Mutational analysis of a minibinder designed against a HEPN domain-containing protein

The target is a HEPN domain-containing protein from Gammaproteobacteria. Its binding site is a largely helical surface on which hydrophobic side chains lie among polar and charged ones.

Target sequence: MGSNENLENLLRSGGLKAEPPDRKECEGLMRSAMDRLKDAQTASLSFASRFDLAYNAAHGLALTALRLSGFRSDKRYLVFQCLVHTADVSKVQVRLFALCHERRNLAEYEGYMDEDEALLAQLLESAAQLLARVQEQMGEL

Starting 75-residue minibinder: EEFDESEEEILRLLEDDPPEILYDMFKDFLGDIGDFPDFKDPEEFSKVFNSFIEFFKEFFSDEEFEELLRKLRER

Modelled complex:
């Protein structure tokens, strides 16, 4: 209740919108993210496909954490930033997610993506850790 | 204090963090439509920029925000 004061400040400034949690929505978001993470482990897929699957899984999980907390946002950087409060994710991992979002945006505009395997590996590991935290939160609902 | 091994690897990836991340974050904070305040009004710009700083200051240094401000003014 009082532990989400930073999220409440974002609500007052218009960065977030209040919306009660919806269990079916959150279960669907989490299930979709799990499927994407599983598919992203498929080594025969192109780098771009694996990155896109991993990135969208991370975003879906971050959105799930935000939705479980009773908020909504369509601003992906902000959804990732809120993970410090919604899922106790480290600031270092949040910066990793922000970097991944920028790389995906750049690829969308330029039609190609640099094949940084080290970045993809860290994205996959960070998304798996986030999945475990979101699963725990979902089980407590 | 020391970062764990996983965080050390992430920090190495972030060493080449493009300056454009803050620019993209600011644009995302504003939204992609033209409904946001006109940046030619200095008071309105300062309110929006200060709000952005407050939301993201834990992730970036004051120097990085000053660089963003400089880039926005140069266009």
């Amino acid at each position: 209740m009082g532990s989400n004061e930073n999220l409440e400040n974002l609500l007052r400034s218009g960065g977030l919108k209040a919306e009660p949690p919806d269990r079916k929505e959150c279960e669907g978001l989490m299930r979709s993210a799990m499927d994407r993470l599983k598919d992203a482990q498929t080594a025969s897929l192109s780098f771009a496909s694996r990155f896109d699957l991993a990135y969208n899984a991370a975003h879906g999980l971050a959105l799930t954490a935000l939705r479980l907390s009773g908020f909504r946002s369509d601003k992906r950087y902000l959804v990732f930033q809120c993970l410090v409060h919604t899922a106790d994710v480290s600031k270092v991992q949040v910066r990793l997610f922000a970097l991944c979002h920028e790389r995906r945006n750049l690829a969308e505009y330029e039609g190609y993506m640099d094949e940084d395997e080290a970045l993809l590996a860290q994205l996959l590991e960070s998304a798996a850790q986030l999945l475990a935290r979101v699963q725990e939160q979902m089980g407590e609902l | 204090e020391e970062f764990d091994e996983s965080e050390e690897e992430i920090l190495r990836l972030l060493e080449d963090d493009p300056p454009e991340i803050l620019y993209d974050m600011f644009k995302d904070f504003l939204g992609d439509i033209g409904d946001f305040p006109d940046f030619k009004d200095p008071e309105e710009f300062s309110k929006v920029f200060n709000s952005f700083i407050e939301f993201f200051k834990e992730f970036f240094s004051d120097e990085e925000f000053e660089e963003l401000l400089r880039k926005l003014r140069e266009r």

Every structure and binding outcome described here comes from computational prediction, and none has been measured. Each design adds binder mutations to the best sequence so far, called the parent.

In the starting model, binder helix 1 lays Ile10, Leu13 and Leu14 along a target patch that includes Val92, Leu96, Leu99 and Leu119. Binder helix 2 meets target Tyr77 and Leu99, while helix 3 reaches target Gln81, Lys91 and Arg95.

1. Compared with the parent, the binder carrying p.Phe59Tyr shows a predicted loss of affinity. Phe59, in binder helix 3, sits against target Gln81, Val84, Lys91, Val94 and Arg95, and its backbone hydrogen-bonds to that arginine. The variant cannot be placed reliably on the target. The added hydroxyl may be costly to bury in this partly nonpolar pocket, and Phe59 stays.

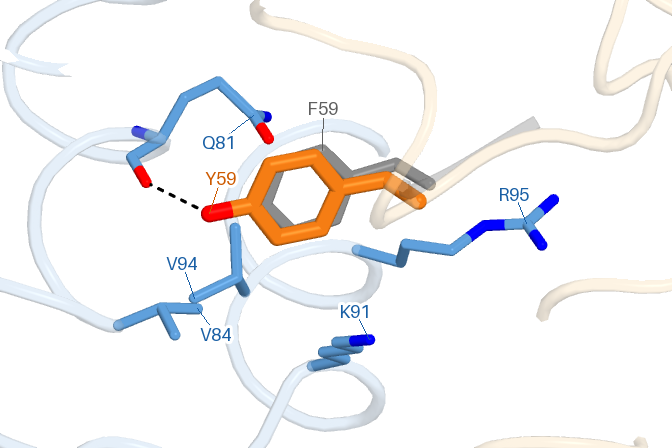
Close-up of p.Phe59Tyr, with the old side chain in gray, the new one in orange, and target Gln81, Val84, Lys91, Val94 and Arg95 in blue. Dashes in these pictures mark polar contacts in a single prediction; the text goes by what most predictions agree on, which may be fewer bonds.

2. The p.Phe59Val variant shows reduced binding in the prediction. Its binding mode is also uncertain, so no new contacts can be assigned. Valine is hydrophobic but much smaller than phenylalanine, and it plausibly leaves too much of the same pocket empty. The parent is retained.

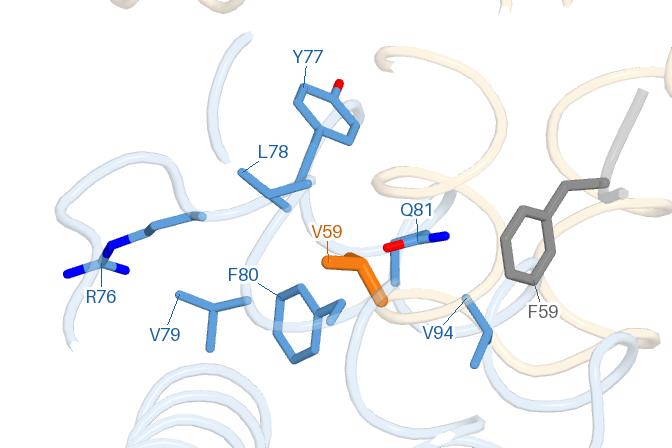
The p.Phe59Val variant laid onto the parent's pose, with target residues including Tyr77, Leu78, Gln81 and Val94.

3. Combining p.Met25Pro, p.Asp28Glu and p.Glu58Pro gives a worse predicted binder. In the parent, Met25 and Asp28 of helix 2 rest against target Tyr77, and Glu58 of helix 3 against target Lys91. No dependable complex emerges for the variant, which is discarded. Proline lacks the backbone amide hydrogen that a helix uses, so both helices may be distorted, although the mutations are not tested separately.

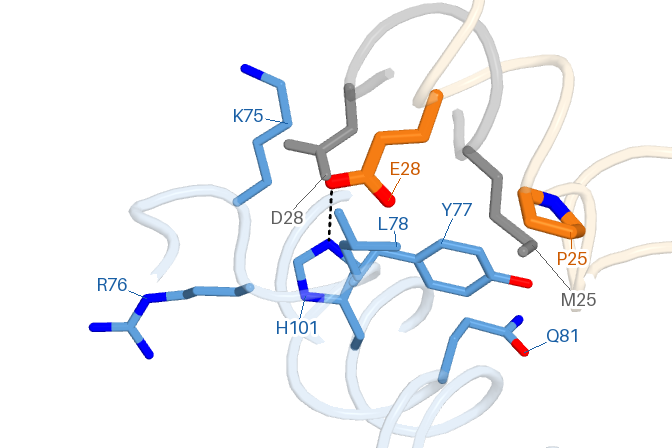
Binder p.Asp28Glu and p.Met25Pro, shown with target residues including Lys75, Tyr77 and His101.

4. The mutant with p.Phe55Leu and p.Phe56Asp looks like a step backward in modelled binding. In helix 3 of the parent, Phe55 contacts target Ser13, while Phe56 only grazes target Tyr77, Leu78 and Gln81. The variant's position on the target is unresolved. Replacing a ring with a carboxylate beside nonpolar side chains is a plausible cause, but either mutation could contribute, and neither is kept.

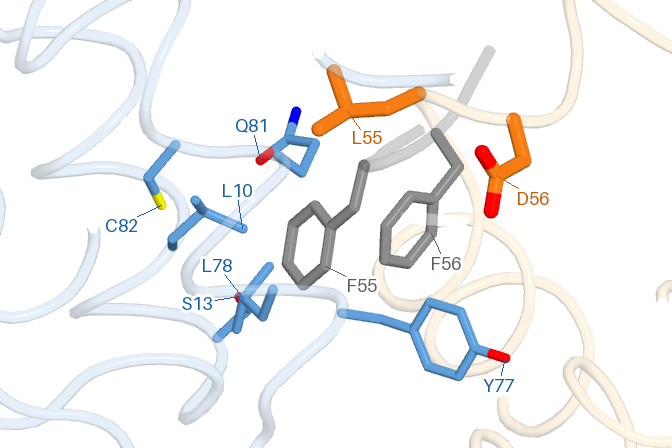
Binder p.Phe55Leu and p.Phe56Asp superimposed on the parent's pose, with target residues including Ser13, Tyr77, Leu78 and Gln81.

5. Relative to the parent, the binder carrying p.Glu9Leu and p.Phe59Met loses computed affinity. Glu9, in binder helix 1, makes a hydrogen bond to target Gln122 that a leucine side chain cannot form. Flexible methionine may also fit the pocket around target Val94 less well than phenylalanine. With no trustworthy model of the complex, both explanations are tentative. The starting design remains the parent.

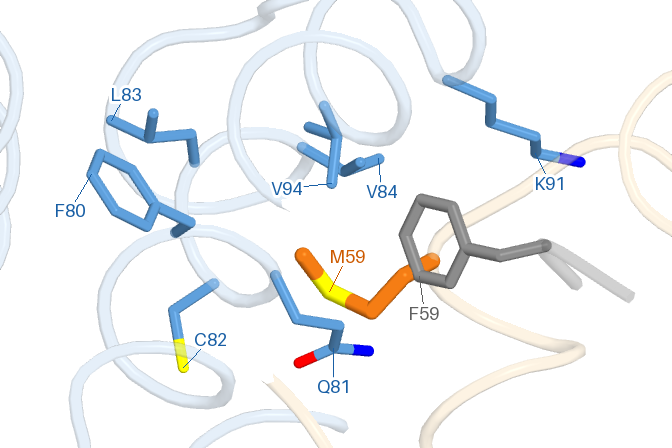
Binder p.Phe59Met overlaid on the parent's pose, with target residues including Gln81, Val84, Lys91 and Val94.

6. The variant with p.Phe3His and p.Phe60Trp shows improved predicted binding. Phe3 of binder helix 1 only brushes target Val92, and His3 makes no persistent contact. In the loop after helix 3, binder Trp60 lies against target Arg95 as Phe60 does, and its larger, electron-rich ring may suit arginine better. Binder Asp24 also gains hydrogen bonds to target Tyr77 and Asn105. Neither mutation can be credited alone, and both are carried forward.

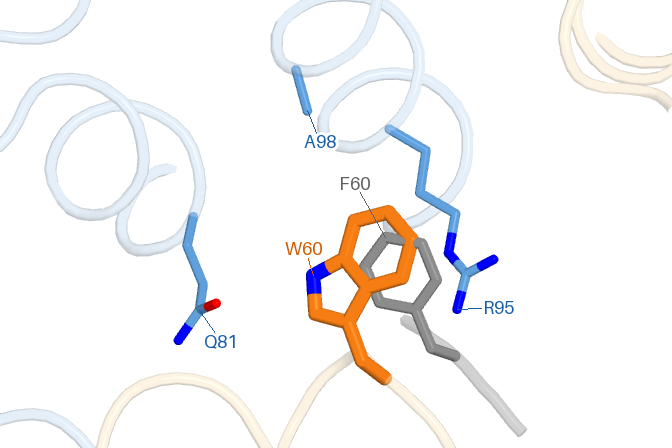
Binder p.Phe60Trp with target Gln81, Arg95 and Ala98.

7. Together, p.Glu7Phe, p.Ile10Lys and p.Leu13Lys yield a binder predicted to be weaker. In binder helix 1, Phe7 gives up the glutamate's hydrogen bond to target Ser90 but touches target Val92, Gln93 and Gln122. Neither lysine holds a stable contact, whereas binder Ile10 and Leu13 together cover target Val92, Leu96, Ala118, Leu119 and Gln122. Binder Leu14 also disengages from target Arg95 and Leu99. Charged side chains probably suit this mostly nonpolar patch poorly, and the parent stands.

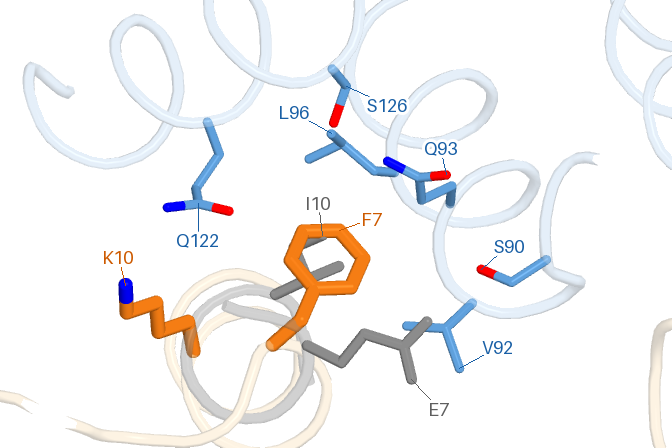
Binder p.Glu7Phe and p.Ile10Lys, with target residues including Ser90, Val92, Leu96 and Gln122.

8. The mutant carrying p.Asp17Trp, p.Ile21Tyr and p.Phe55Ser appears to be a setback for predicted affinity. In binder helix 2, Trp17 spreads over target Arg95, Ala98 and Leu99 but forfeits the aspartate's salt bridge to target Arg103. Binder Tyr21 makes only glancing contacts, where Ile21 sits against target Ala98 and Leu99. Binder Ser55 hydrogen-bonds to target Ser13 but lacks the ring's packing against target Gly15 and Lys75. Any of these losses could matter, and the mutations are dropped.

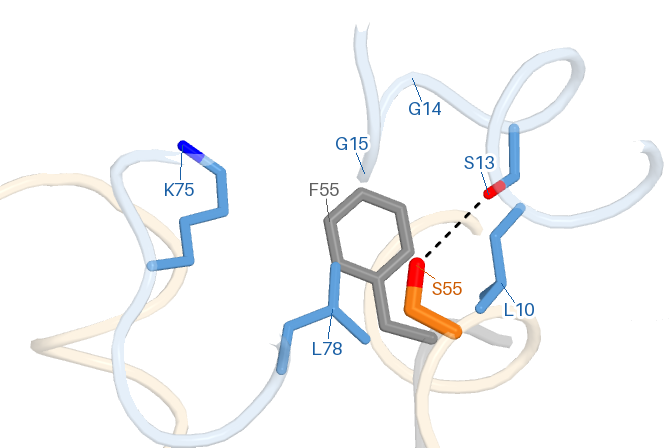
Binder p.Phe55Ser, with target residues including Ser13, Gly15 and Lys75.

9. Against the parent, the binder carrying p.Glu20Arg, p.Asp32Gly and p.Phe55Met shows a computed gain in affinity. In binder helix 2, Arg20 replaces a like-charge pairing with a salt bridge to target Glu102, although it lies near the positive target Arg103. Gly32, in a binder loop, gives up contact with target Lys75 but removes a negative charge near target Asp74. Binder Met55 trades contact with target Ser13 for target Leu78. Better charge matching and nonpolar packing may both help, and all three mutations enter the parent.

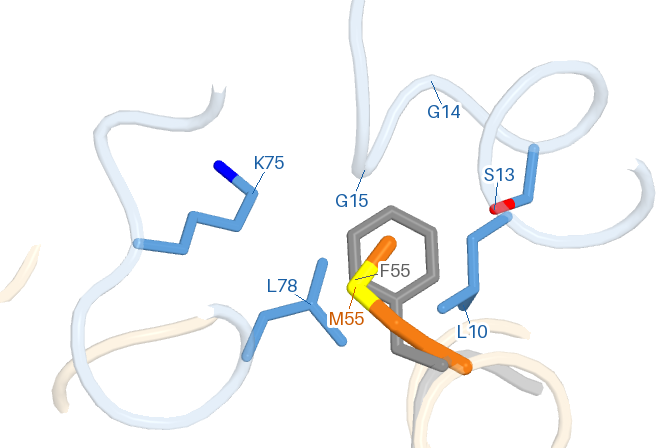
Binder p.Phe55Met, with target residues including Ser13, Gly15, Lys75 and Leu78.

10. The variant with p.Ile10Thr, p.Asp24Glu and p.Phe56Tyr shows reduced modelled binding. Binder Thr10 still touches target Val92 and Leu96 and adds a hydrogen bond to target Gln122. Binder Tyr56 keeps the ring's contacts with target Tyr77 and Leu78 and adds Gln81. Binder Glu24, however, loses the aspartate's hydrogen bonds to target Tyr77 and Asn105. Its extra methylene may misplace the carboxylate, though this effect is not isolated and hydrogen bonds elsewhere also disappear. The parent is unchanged.

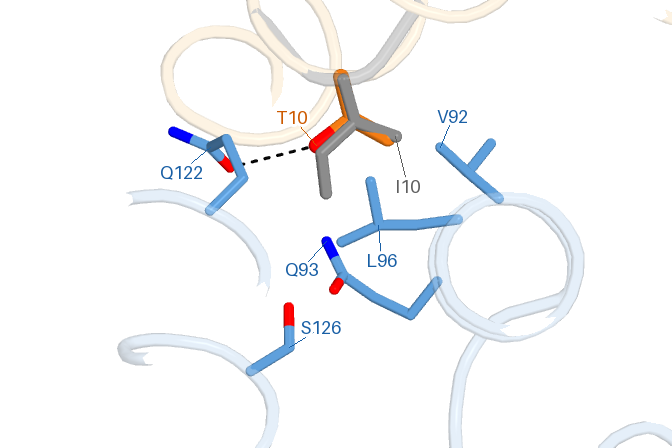
Binder p.Ile10Thr, with target residues including Val92, Leu96 and Gln122.

11. On its own, p.Phe59Ile makes a better predicted binder. Binder Ile59 no longer reaches target Val84, but it keeps the other pocket contacts and restores the backbone hydrogen bond to target Arg95 seen at the start. Nearby, binder Glu58 gains a backbone hydrogen bond to target Lys91, and binder Trp60 reaches target Ala98. Isoleucine, larger than valine and less flexible than methionine, may fill the pocket while letting the helix settle, although those alternatives are tested in an earlier parent. The mutation is kept.

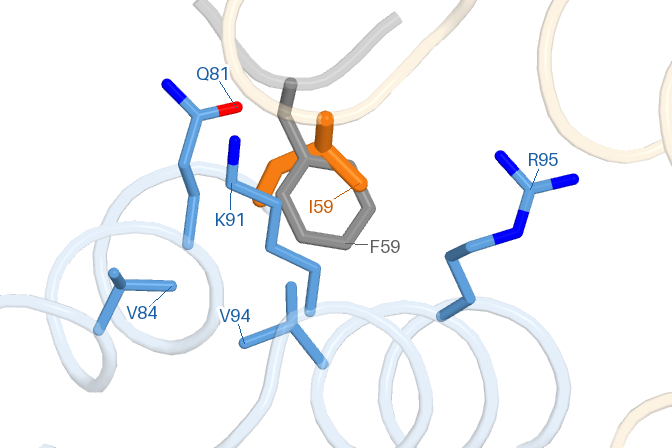
Binder p.Phe59Ile with target Gln81, Val84, Lys91, Val94 and Arg95.

12. The p.Phe56Gln mutant looks like a large step backward in predicted binding. In this parent, Phe56 rests against target Tyr77 and Leu78, whereas the variant has no well-defined placement. A flexible polar amide presumably cannot replace a ring on this aromatic and aliphatic surface. Phe56 is retained.

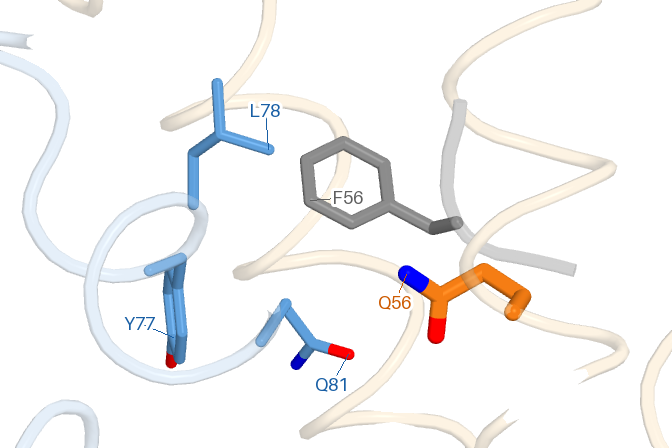
Binder p.Phe56Gln with target Tyr77, Leu78 and Gln81.

13. Compared with the parent, the binder carrying p.Glu7Leu and p.Phe56His shows essentially no change in expected affinity. Binder Leu7 touches target Val92 just as Glu7 does. Binder His56 loses target Tyr77 but keeps Leu78 and hydrogen-bonds to Gln81. Unlike glutamine, histidine preserves a flat ring, which may explain its tolerance, though compensation by Leu7 cannot be excluded. Neither mutation is adopted.

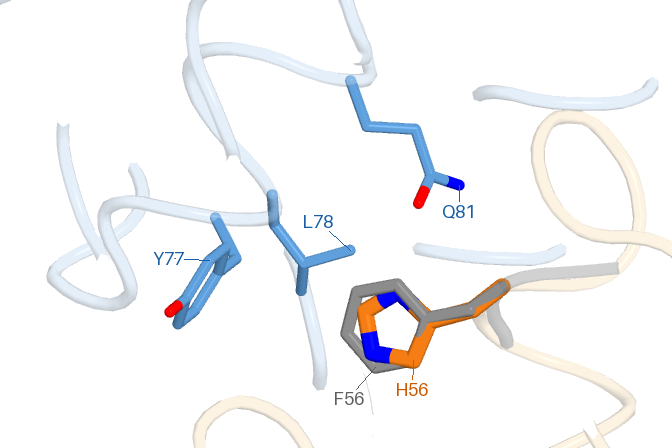
Binder p.Phe56His with target Tyr77, Leu78 and Gln81.

14. The variant with p.Asp17Tyr and p.Phe56Leu shows greatly reduced binding in the prediction. Binder Tyr17 stays against target Leu99 but loses the salt bridge to target Arg103. Binder Leu56 fails to maintain contact with target Tyr77 and Leu78, suggesting that hydrophobicity without a ring is insufficient there. The two effects cannot be separated, and the design is set aside.

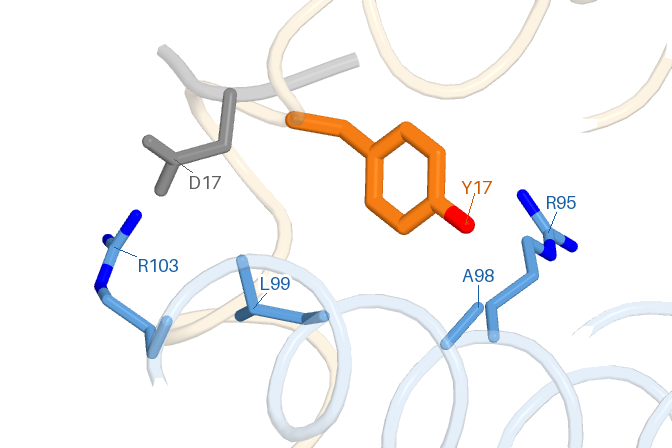
Binder p.Asp17Tyr with target Arg95, Ala98, Leu99 and Arg103.

15. Pairing p.Ser6Glu with p.Asp17Asn gives a binder computed to be stronger. In binder helix 1, Ser6 hardly reaches the target, whereas the longer Glu6 hydrogen-bonds to target Gln93, Gln122 and Gln129, despite the nearby negative charge of target Glu125. Binder Asn17 remains against target Leu99 and replaces the salt bridge to target Arg103 with a hydrogen bond. The new glutamine contacts are a plausible source of the gain, but the result belongs to the pair, and both are carried forward.

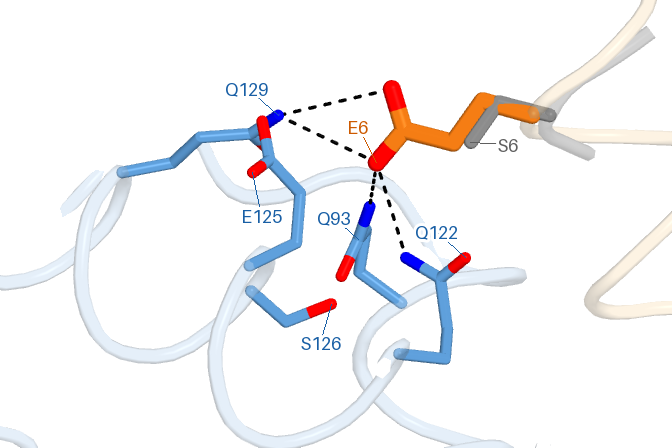
Binder p.Ser6Glu, with target residues including Gln93, Gln122, Glu125 and Gln129.

16. The mutant with p.Glu5Pro and p.Lys47Phe looks about even with the parent in predicted binding. Neither binder position, in helices 1 and 3 respectively, engages the target consistently before or after mutation, which probably explains the indifference. Binder Leu11 regains a contact with target Val92 without evident benefit. The parent is kept.

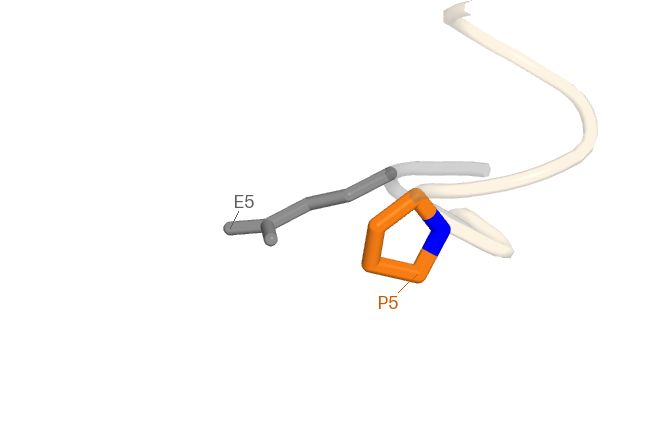
Binder p.Glu5Pro, with no target residue close enough to be drawn.

Design 15 is the best overall, with a confidently modelled interface and far better predicted binding than the starting design. It carries p.Phe3His, p.Ser6Glu, p.Asp17Asn, p.Glu20Arg, p.Asp32Gly, p.Phe55Met, p.Phe59Ile and p.Phe60Trp.

Final sequence: EEHDEEEEEILRLLEDNPPRILYDMFKDFLGGIGDFPDFKDPEEFSKVFNSFIEMFKEIWSDEEFEELLRKLRER

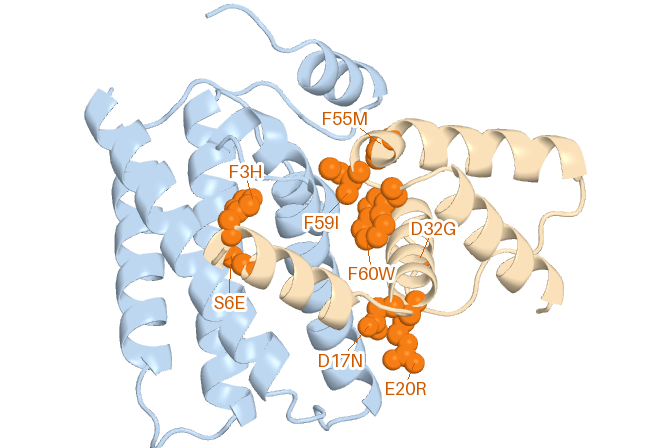
The whole final complex, with the target in pale blue, the binder in pale orange, and side chains that differ from the start as orange spheres.

The predictions favor a binder anchored by a hydrophobic cluster at the end of helix 3, where single mutations give the clearest evidence. Binder position 59 does best with isoleucine, placed among target Gln81, Lys91, Val94 and Arg95. Binder position 56 prefers an aromatic ring against target Tyr77 and Leu78. Binder Met55 on target Leu78 and binder Trp60 on target Arg95 complete the cluster, though their support comes only from combined mutations.

Elsewhere the evidence is also from combinations. The predictions favor nonpolar side chains at binder positions 10, 13 and 21, which join binder Leu14 over the target surface around Val92, Leu99 and Leu119. They also favor polar groups of suitable reach: binder Glu6 for the target's glutamine cluster, asparagine or aspartate at binder position 17 for target Arg103, and binder Asp24 for target Tyr77 and Asn105. Removing acidic side chains at binder positions 20 and 32 may help, although binder Arg20 has no salt bridge in the final model.

The models disfavor tyrosine or valine at binder position 59 and loss of the ring at position 56. Less certainly, they argue against lysines on the nonpolar face of binder helix 1, bulky aromatics at positions 17 and 21, and prolines in helical segments that touch the target.